# Refining a minibinder against an Alcaligenaceae RES domain protein

The target was a RES domain-containing protein from Alcaligenaceae.

Target sequence: MMTLWRLSNGHTLQSGSQPGGRWVAAGANAILLDSSPLAAICARLALVEAEHPRRLPRGYVLLEVRAPQGGVLRGAAPRNWRSDVSVSRGFGQAWLEAGESLLLEVPSLSGAPQYLLNCSHPDASRCRVASRSEAPFAEHLDAVDGIFGDKDWLAKVPVADRA

Starting minibinder: MTDVERIKRVAREIIEELRAMGFSEARVRAVERIFERAIRYFEEHPKTDVDLILGLMEYVFLFVVERR

Folding the sequences together gives this model.
């Protein structure tokens, strides 16, 4: 068994009506899991487009997930996966359609691997939520303030302006 | 590779990617300032979980790309 993490708006391990992302289309029966609690929290910040880490919506719960270690496919992601979402999404969708593995290891910008879980895979029922934590970001807010300063850090990043 | 070296490498790689994608130097420099603060914070607080720093840098990158 391996330990993976997800910041979720539910208390169970379900894909639900997810918005999609880099690796899968919206509504795909797959979820993204992270290799650490903080990676999971930060991935959700980007997904929900929180303008400051303090603006993470309430009601999110950090799930600790146990998954079969032998269920991971490790493939070479396309070269342009960082900048070309259509390429990375095609890679994840092809894996989902093939249905051969429970998990797909995918790269992240940090270099720490992330994992797609195929919720339709026969072994998906072997995954379980080992623990749930509410307010999982509260203890990190001092670091957030030290790094970002203002709650509206994004307003300090210029919008694209050719003139 | 130390944690601080890893943070600096990831920061550099993200900045290079933003430039390759054609973001203006003003936008890239704004991101660099945030990353410099993140690196400084980690150096001053070395017990900080490295995954927080790396995750926040990725979050910044994705926000800038989304507002392209």
């Amino acid at each position: 068994m391996m330990t993976l993490w997800r910041l979720s708006n539910g208390h169970t391990l379900q894909s639900g009506s997810q918005p999609g992302g880099r690796w899968v289309a919206a509504g795909a029966n797959a979820i993204l899991l992270d290799s650490s609690p903080l990676a999971a929290i930060c991935a959700r910040l980007a997904l929900v487009e929180a303008e400051h880490p303090r603006r993470l919506p309430r009601g999110y719960v950090l799930l600790e997930v146990r998954a079969p270690q032998g269920g991971v496919l490790r493939g070479a992601a396309p070269r342009n996966w960082r900048s070309d979402v259509s390429v990375s999404r095609g890679f994840g969708q092809a894996w989902l359609e093939a249905g051969e593995s429970l998990l797909l290891e995918v790269p992240s910008l940090s270099g720490a691997p992330q994992y797609l879980l195929n919720c339709s895979h026969p072994d998906a029922s072997r995954c379980r939520v080992a623990s749930r934590s509410e307010a999982p970001f509260a203890e990190h807010l001092d670091a957030v303030d030290g790094i970002f300063g203002d709650k509206d850090w994004l307003a300090k990043v210029p919008v694209a302006d050719r003139a | 590779m130390t944690d601080v070296e890893r943070i600096k490498r990831v920061a550099r790689e993200i900045i290079e990617e933003l430039r390759a994608m054609g973001f203006s130097e003003a936008r890239v420099r704004a991101v660099e300032r945030i990353f410099e603060r993140a690196i400084r914070y980690f150096e001053e607080h070395p017990k900080t979980d490295v995954d927080l720093i790396l995750g926040l840098m990725e979050y910044v990158f994705l926000f800038v790309v989304e507002r392209r």

All structures and binding outcomes here were computed, and none was measured.

## 1. Tyrosine 41 to arginine, tyrosine 59 to tryptophan

In the starting design, the first template, Tyr41 rested on the target's Ala143, Gly146 and Ile147. Tyr59 sat among the target's Leu45, Ala46, Pro53, Phe148 and Trp153, hydrogen bonding to Trp153 and the backbone of Ala50 and His52.

Predicted affinity fell steeply. Trp59 kept the packing but lost all those hydrogen bonds, and Arg41 left Gly146. The missing tyrosine hydroxyl may have mattered, though either replacement could have contributed.

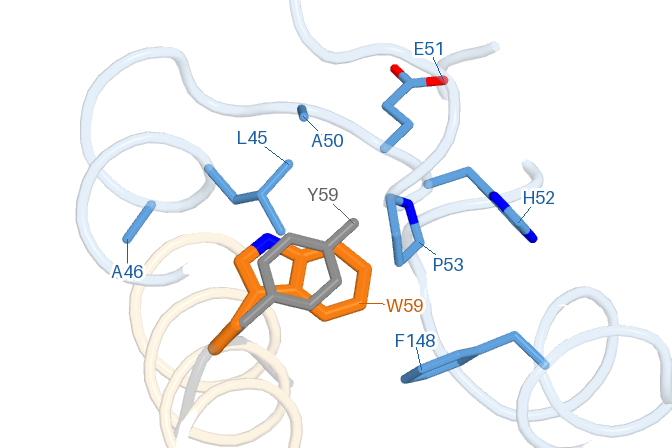
Tyrosine 59 to tryptophan near the target's Ala50, His52 and Phe148, with the old side chain gray, the new one orange and target residues blue. Throughout, dashed lines are the polar contacts of just the one model drawn; a bond that most other predictions lack is treated as absent in the text.

## 2. Arginine 6 to lysine, valine 60 to threonine

On the binder's first helix, Arg6 grazed the target's Ser110, Gly111 and Ala112. On its third, Val60 lay against the target's Phe148 and Trp153.

The pair was predicted to be neutral. Lys6 brushed only Ser110, and Thr60 kept Trp153 but lost Phe148. Threonine's valine-like shape may have offset its polarity.

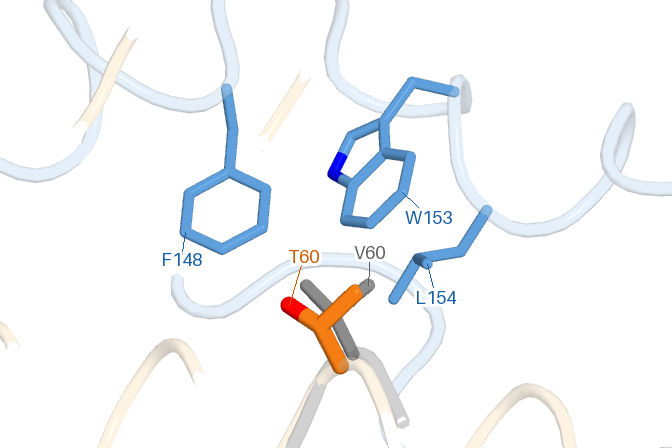
Valine 60 to threonine beside the target's Phe148 and Trp153.

## 3. Isoleucine 53 to tyrosine, tyrosine 59 to glutamate

The binder's Ile53 only skimmed the target's Ile147, while Tyr59 filled the pocket around Leu45 and Trp153.

This candidate was expected to be a far weaker binder, and could not be placed reliably on the target. A carboxylate in that largely nonpolar pocket was a plausible cause, but the replacements were not separated.

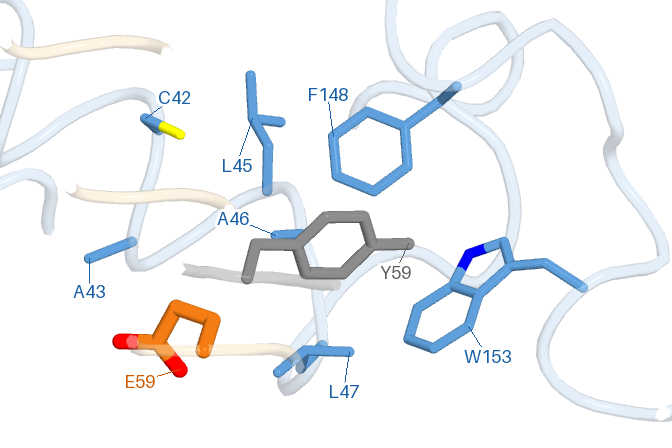
Tyrosine 59 to glutamate with the target's Leu45, Phe148 and Trp153.

## 4. Isoleucine 34 to leucine

Ile34, on the second helix, leaned on the target's Phe148 and Trp153.

Predicted affinity held steady. Leucine kept both partners and added Ile147, against which the binder's Arg37 stopped packing. The patch apparently accepted either hydrophobic shape.

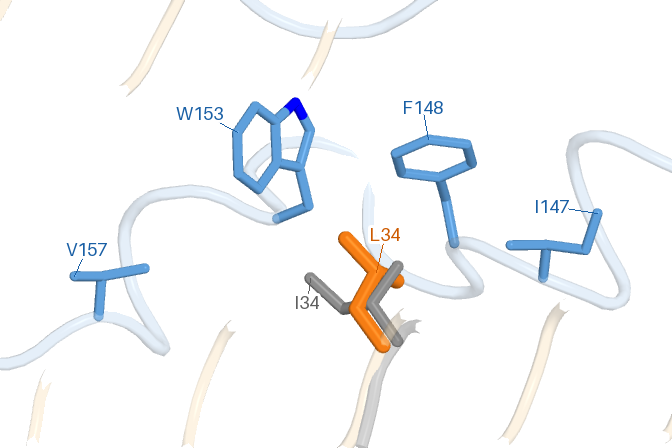
Isoleucine 34 to leucine near the target's Ile147, Phe148 and Trp153.

## 5. Phenylalanine 63 to histidine

The binder's Phe63 lay between the target's Glu49–Glu51 loop and its Trp153 and Leu154.

The replacement was predicted to make little difference. Histidine lost Glu51 but hydrogen bonded to the Ala50 backbone, suggesting that this site had room for polar groups.

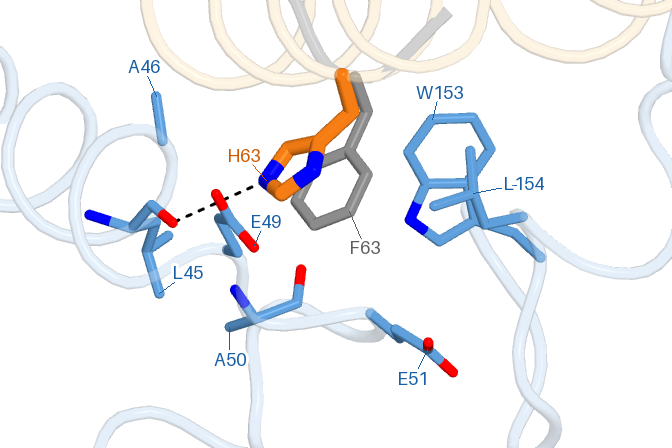
Phenylalanine 63 to histidine by the target's Glu49, Ala50 and Trp153.

## 6. Leucine 62 to glutamate

Leu62, on the third helix, touched just the target's Ala46.

Predicted affinity rose, and this candidate became the template. Glu62 formed a salt bridge with the target's Arg22, a charge leucine could not pair with, which probably explained the gain. The binder's Arg67 also bridged to the target's Glu51.

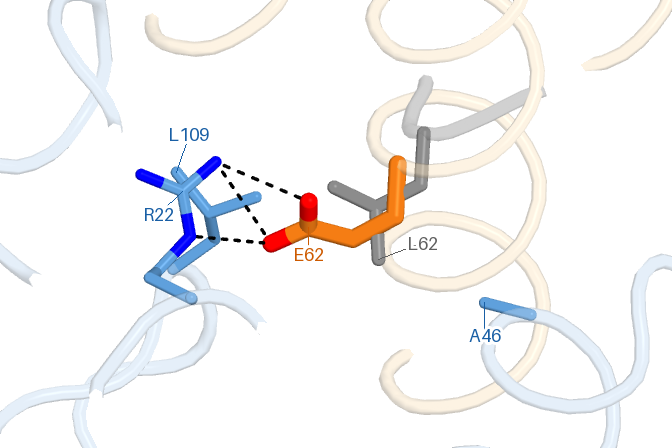
Leucine 62 to glutamate with the target's Arg22, Ala46 and Leu109.

## 7. Valine 4 to leucine

Val4, near the binder's N-terminus, had no lasting contact with the target.

Binding was predicted to stay about the same. Leucine likewise found no partner, so the template kept valine.

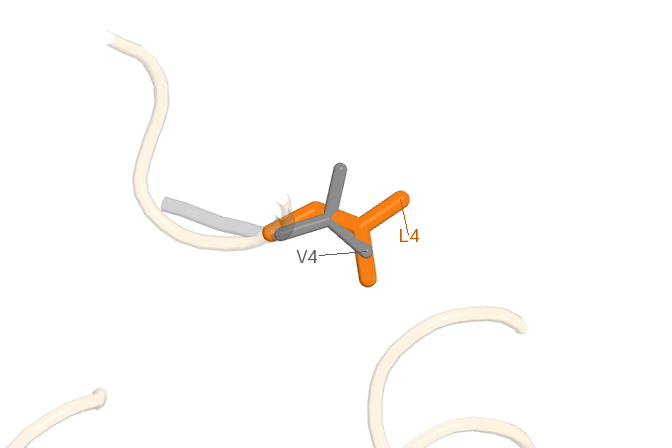
Valine 4 to leucine, with no target residue close enough to draw.

## 8. Isoleucine 34 to tyrosine, tyrosine 59 to lysine

The binder's Ile34 and Tyr59 both pressed on the target's Phe148 and Trp153, with Tyr59 also hydrogen bonding in its pocket.

The combination was predicted to be strongly deleterious. Tyr34 gained a hydrogen bond to the Trp153 backbone, but Lys59 retained only Leu45 and Trp153. A flexible, charged chain probably substituted poorly for the ring, although Tyr34 may have shared the blame.

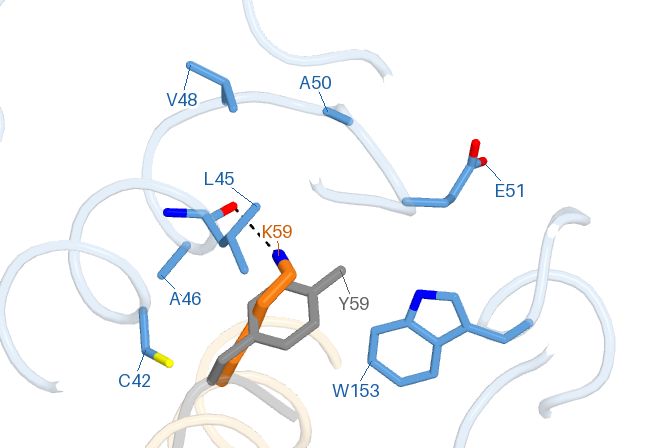
Tyrosine 59 to lysine near the target's Leu45 and Trp153.

## 9. Phenylalanine 63 to arginine, glutamate 66 to lysine

The binder's Phe63 bordered the target's acidic Glu49–Glu51 loop, and Glu66 sat close to the like-charged Glu49.

This candidate was expected to be a stronger binder and took over as the template. Arg63 hydrogen bonded to the backbone of Glu49 and Ala50 while still touching Trp153 and Leu154. Lys66 lay against Glu49 and bonded to the Ala46 backbone. The binder's Arg67 traded its salt bridge for backbone bonds to the target's Leu154 and Val157. Exchanging repulsion for positive charge likely helped, though the credit belonged to the pair.

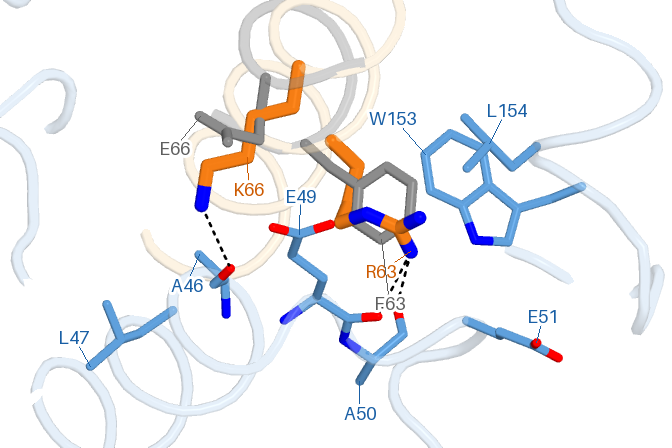
Phenylalanine 63 to arginine and glutamate 66 to lysine around the target's Ala46, Glu49 and Ala50.

## 10. Phenylalanine 61 to glutamine

The binder's Phe61 covered the target's Leu109.

Predicted affinity fell. Glutamine still reached Leu109, so no lost partner explained the drop; a polar amide may simply have covered leucine less well than a ring.

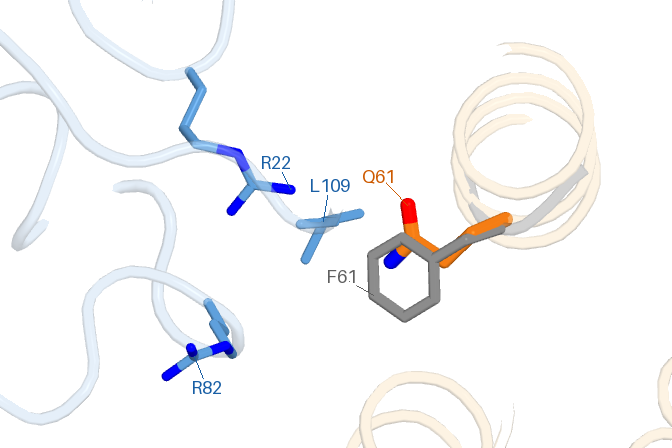
Phenylalanine 61 to glutamine beside the target's Leu109.

## 11. Alanine 30 to proline

Ala30, on the second helix, met the target's Val157.

The modelled effect was neutral. Proline kept Val157 and added Lys156. It often disrupts helices, but seemed tolerated here without earning a place in the template.

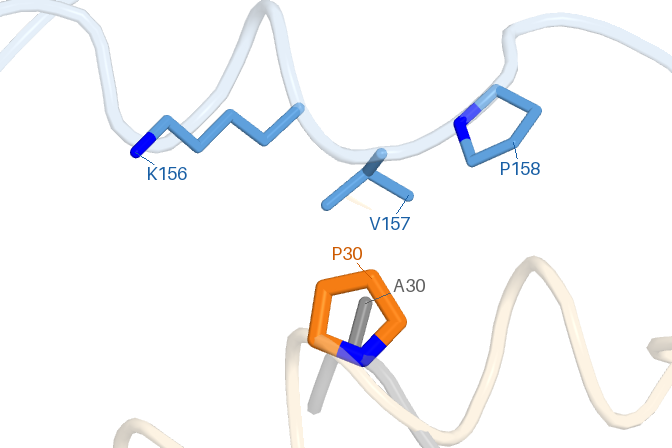
Alanine 30 to proline by the target's Lys156 and Val157.

## 12. Glutamate 17 to aspartate, tyrosine 41 to phenylalanine

The binder's Glu17 touched the target's Arg82 and hydrogen bonded to Ser83. Tyr41 lay across the target's Ala143, Gly146 and Ile147.

Predicted affinity barely moved. Asp17 exchanged the hydrogen bond for a salt bridge with Arg82, and Phe41 lost only Gly146. This tyrosine's hydroxyl appeared dispensable, at least in combination.

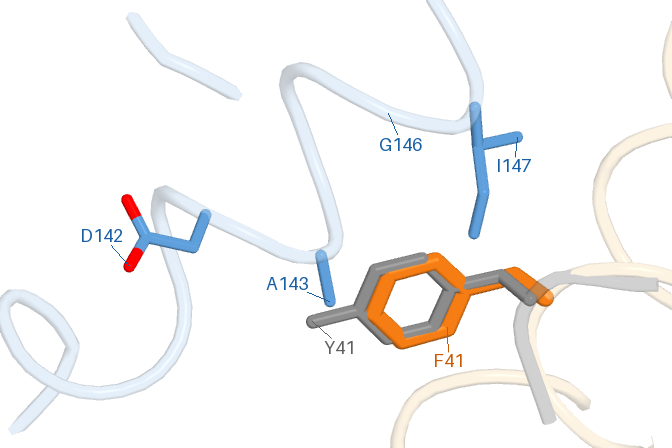
Tyrosine 41 to phenylalanine against the target's Ala143 and Ile147.

## 13. Serine 24 to arginine

Ser24, in a binder loop, brushed the target's Asp161.

The candidate was expected to bind about as well as the template. Arginine stayed at the fringe of Asp161 and formed no salt bridge, despite the opposite charges.

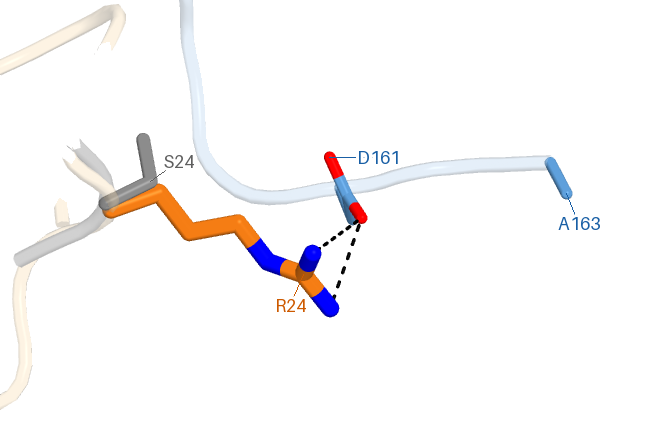
Serine 24 to arginine near the target's Asp161.

## 14. Tyrosine 59 to alanine, glutamate 62 to lysine

The binder's Tyr59 occupied the pocket by the target's Leu45 and Trp153, and Glu62 paired with the target's Arg22.

A much weaker binder was predicted. Ala59 touched only Ala46 and Trp153, and Lys62 lost the salt bridge. An underfilled pocket and a positive charge near Arg22 could both have been costly.

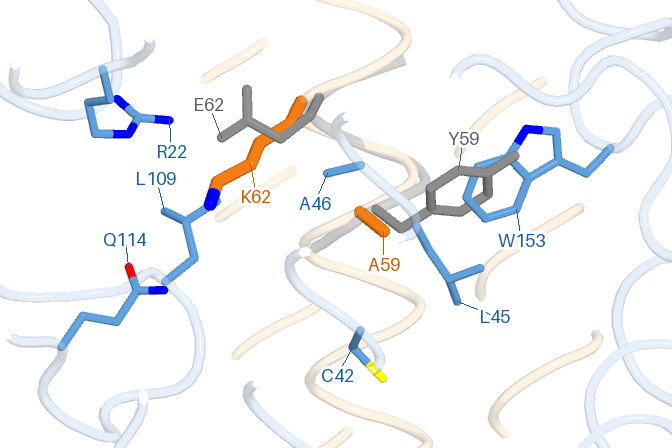
Tyrosine 59 to alanine and glutamate 62 to lysine with the target's Arg22, Ala46 and Trp153.

## 15. Isoleucine 53 to valine

On the third helix, Ile53 made only glancing contact with the target's Ile147.

Predicted affinity was essentially unchanged. The shorter valine was equally marginal, probably because there was little packing to lose.

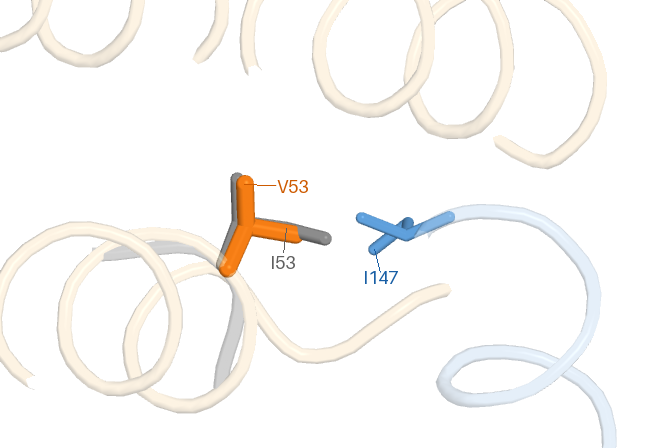
Isoleucine 53 to valine near the target's Ile147.

## 16. Alanine 38 to glycine, valine 64 to alanine

The binder's Ala38 nestled against the target's Ile147, and Val64 against Trp153 and Val157.

These replacements were predicted to be deleterious. Gly38 hardly reached Ile147, while Ala64 lost both partners and merely grazed Leu154. Thinner hydrophobic packing was a likely cause, and glycine may also have loosened its helix.

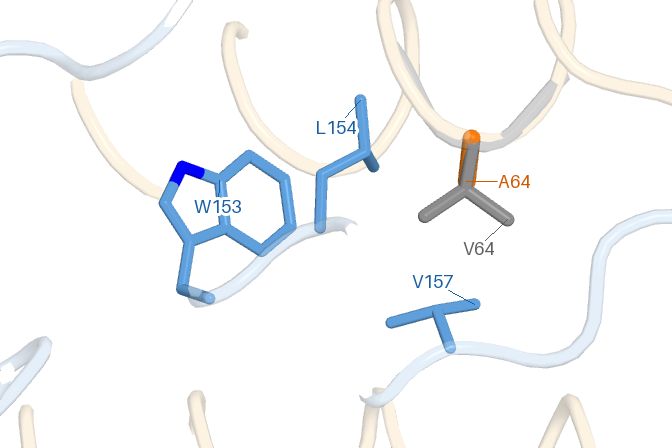
Valine 64 to alanine beside the target's Trp153, Leu154 and Val157.

## 17. Isoleucine 53 to leucine

The template still carried Ile53, at the edge of the target's Ile147.

This replacement was predicted to be neutral. Leucine also just skimmed Ile147; moving the branch point apparently brought it no nearer.

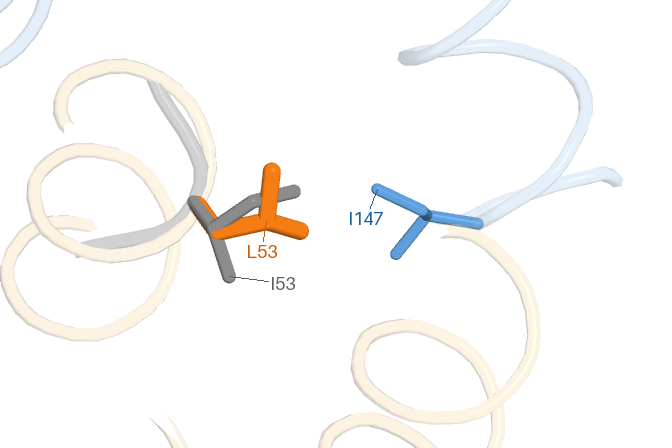
Isoleucine 53 to leucine near the target's Ile147.

## 18. Isoleucine 53 to tyrosine, glutamate 58 to alanine

The binder's Ile53 lightly touched the target's Ile147, and Glu58 lay on the target's Leu109.

Predicted affinity increased, making this the new template. Tyr53 packed against Ile147, and Ala58 touched both Leu109 and Ser110. The binder's Glu13 also gained a salt bridge with the target's Arg82. The ring's reach and the removal of a charge beside Leu109 may each have helped. Tyr53's success here pointed to Glu59 as the likelier problem in candidate 3.

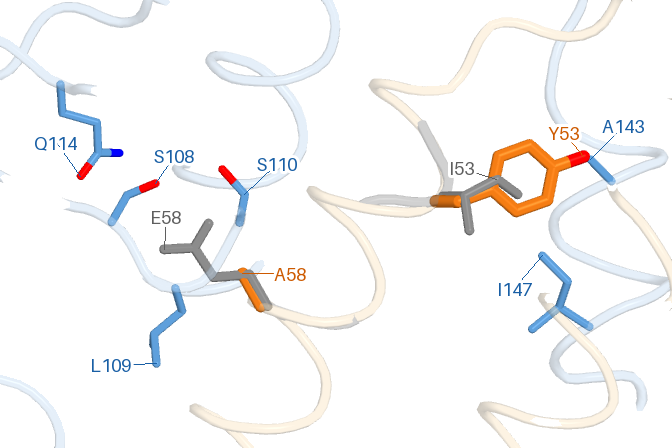
Isoleucine 53 to tyrosine and glutamate 58 to alanine with the target's Leu109, Ser110 and Ile147.

## 19. Methionine 21 to asparagine

Met21, on the first helix, rested on the target's Ser83.

No real change in affinity was predicted. Asparagine swapped packing for a hydrogen bond to Ser83, apparently an even trade, and the template kept methionine.

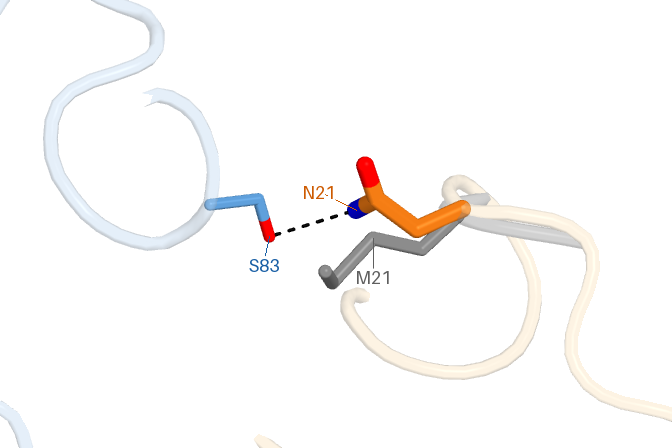
Methionine 21 to asparagine beside the target's Ser83.

## What the predictions favored

Candidate 18 was the best overall, carrying Tyr53, Ala58, Glu62, Arg63 and Lys66. Its interface was confidently modelled, and it was expected to be a far stronger binder than the starting design.

Final sequence: MTDVERIKRVAREIIEELRAMGFSEARVRAVERIFERAIRYFEEHPKTDVDLYLGLMAYVFERVVKRR

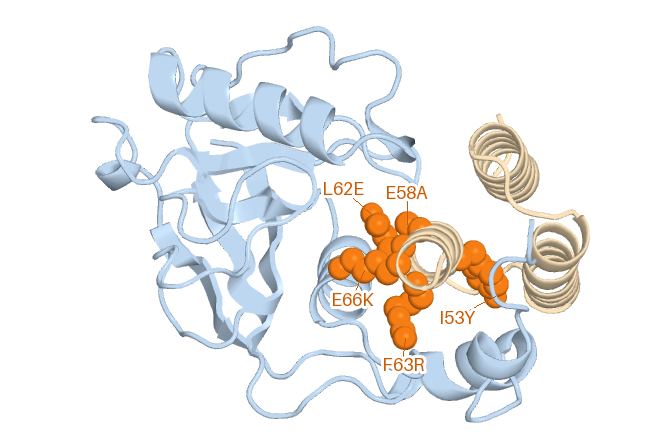
The final complex, with the target pale blue, the binder pale orange and side chains that differ from the start as orange spheres.

The predictions favored keeping the binder's Tyr59, whose ring and hydroxyl suited the pocket between the target's Ala50 loop and Trp153. Every candidate replacing it fared far worse, though each carried a second replacement.

Around it, they favored hydrophobic cover: binder residues 34 and 64 on the target's Trp153, Ala38 and aromatic rings at 41 and 53 on Ile147, and Phe61 with a small Ala58 on Leu109. At the rim, they favored an acid at binder position 62 for the target's Arg22, and basic residues at 63 and 66 beside its Glu49. The changes to avoid were replacing Tyr59, putting a polar amide at 61, shrinking 38 and 64 together, and setting like charges face to face.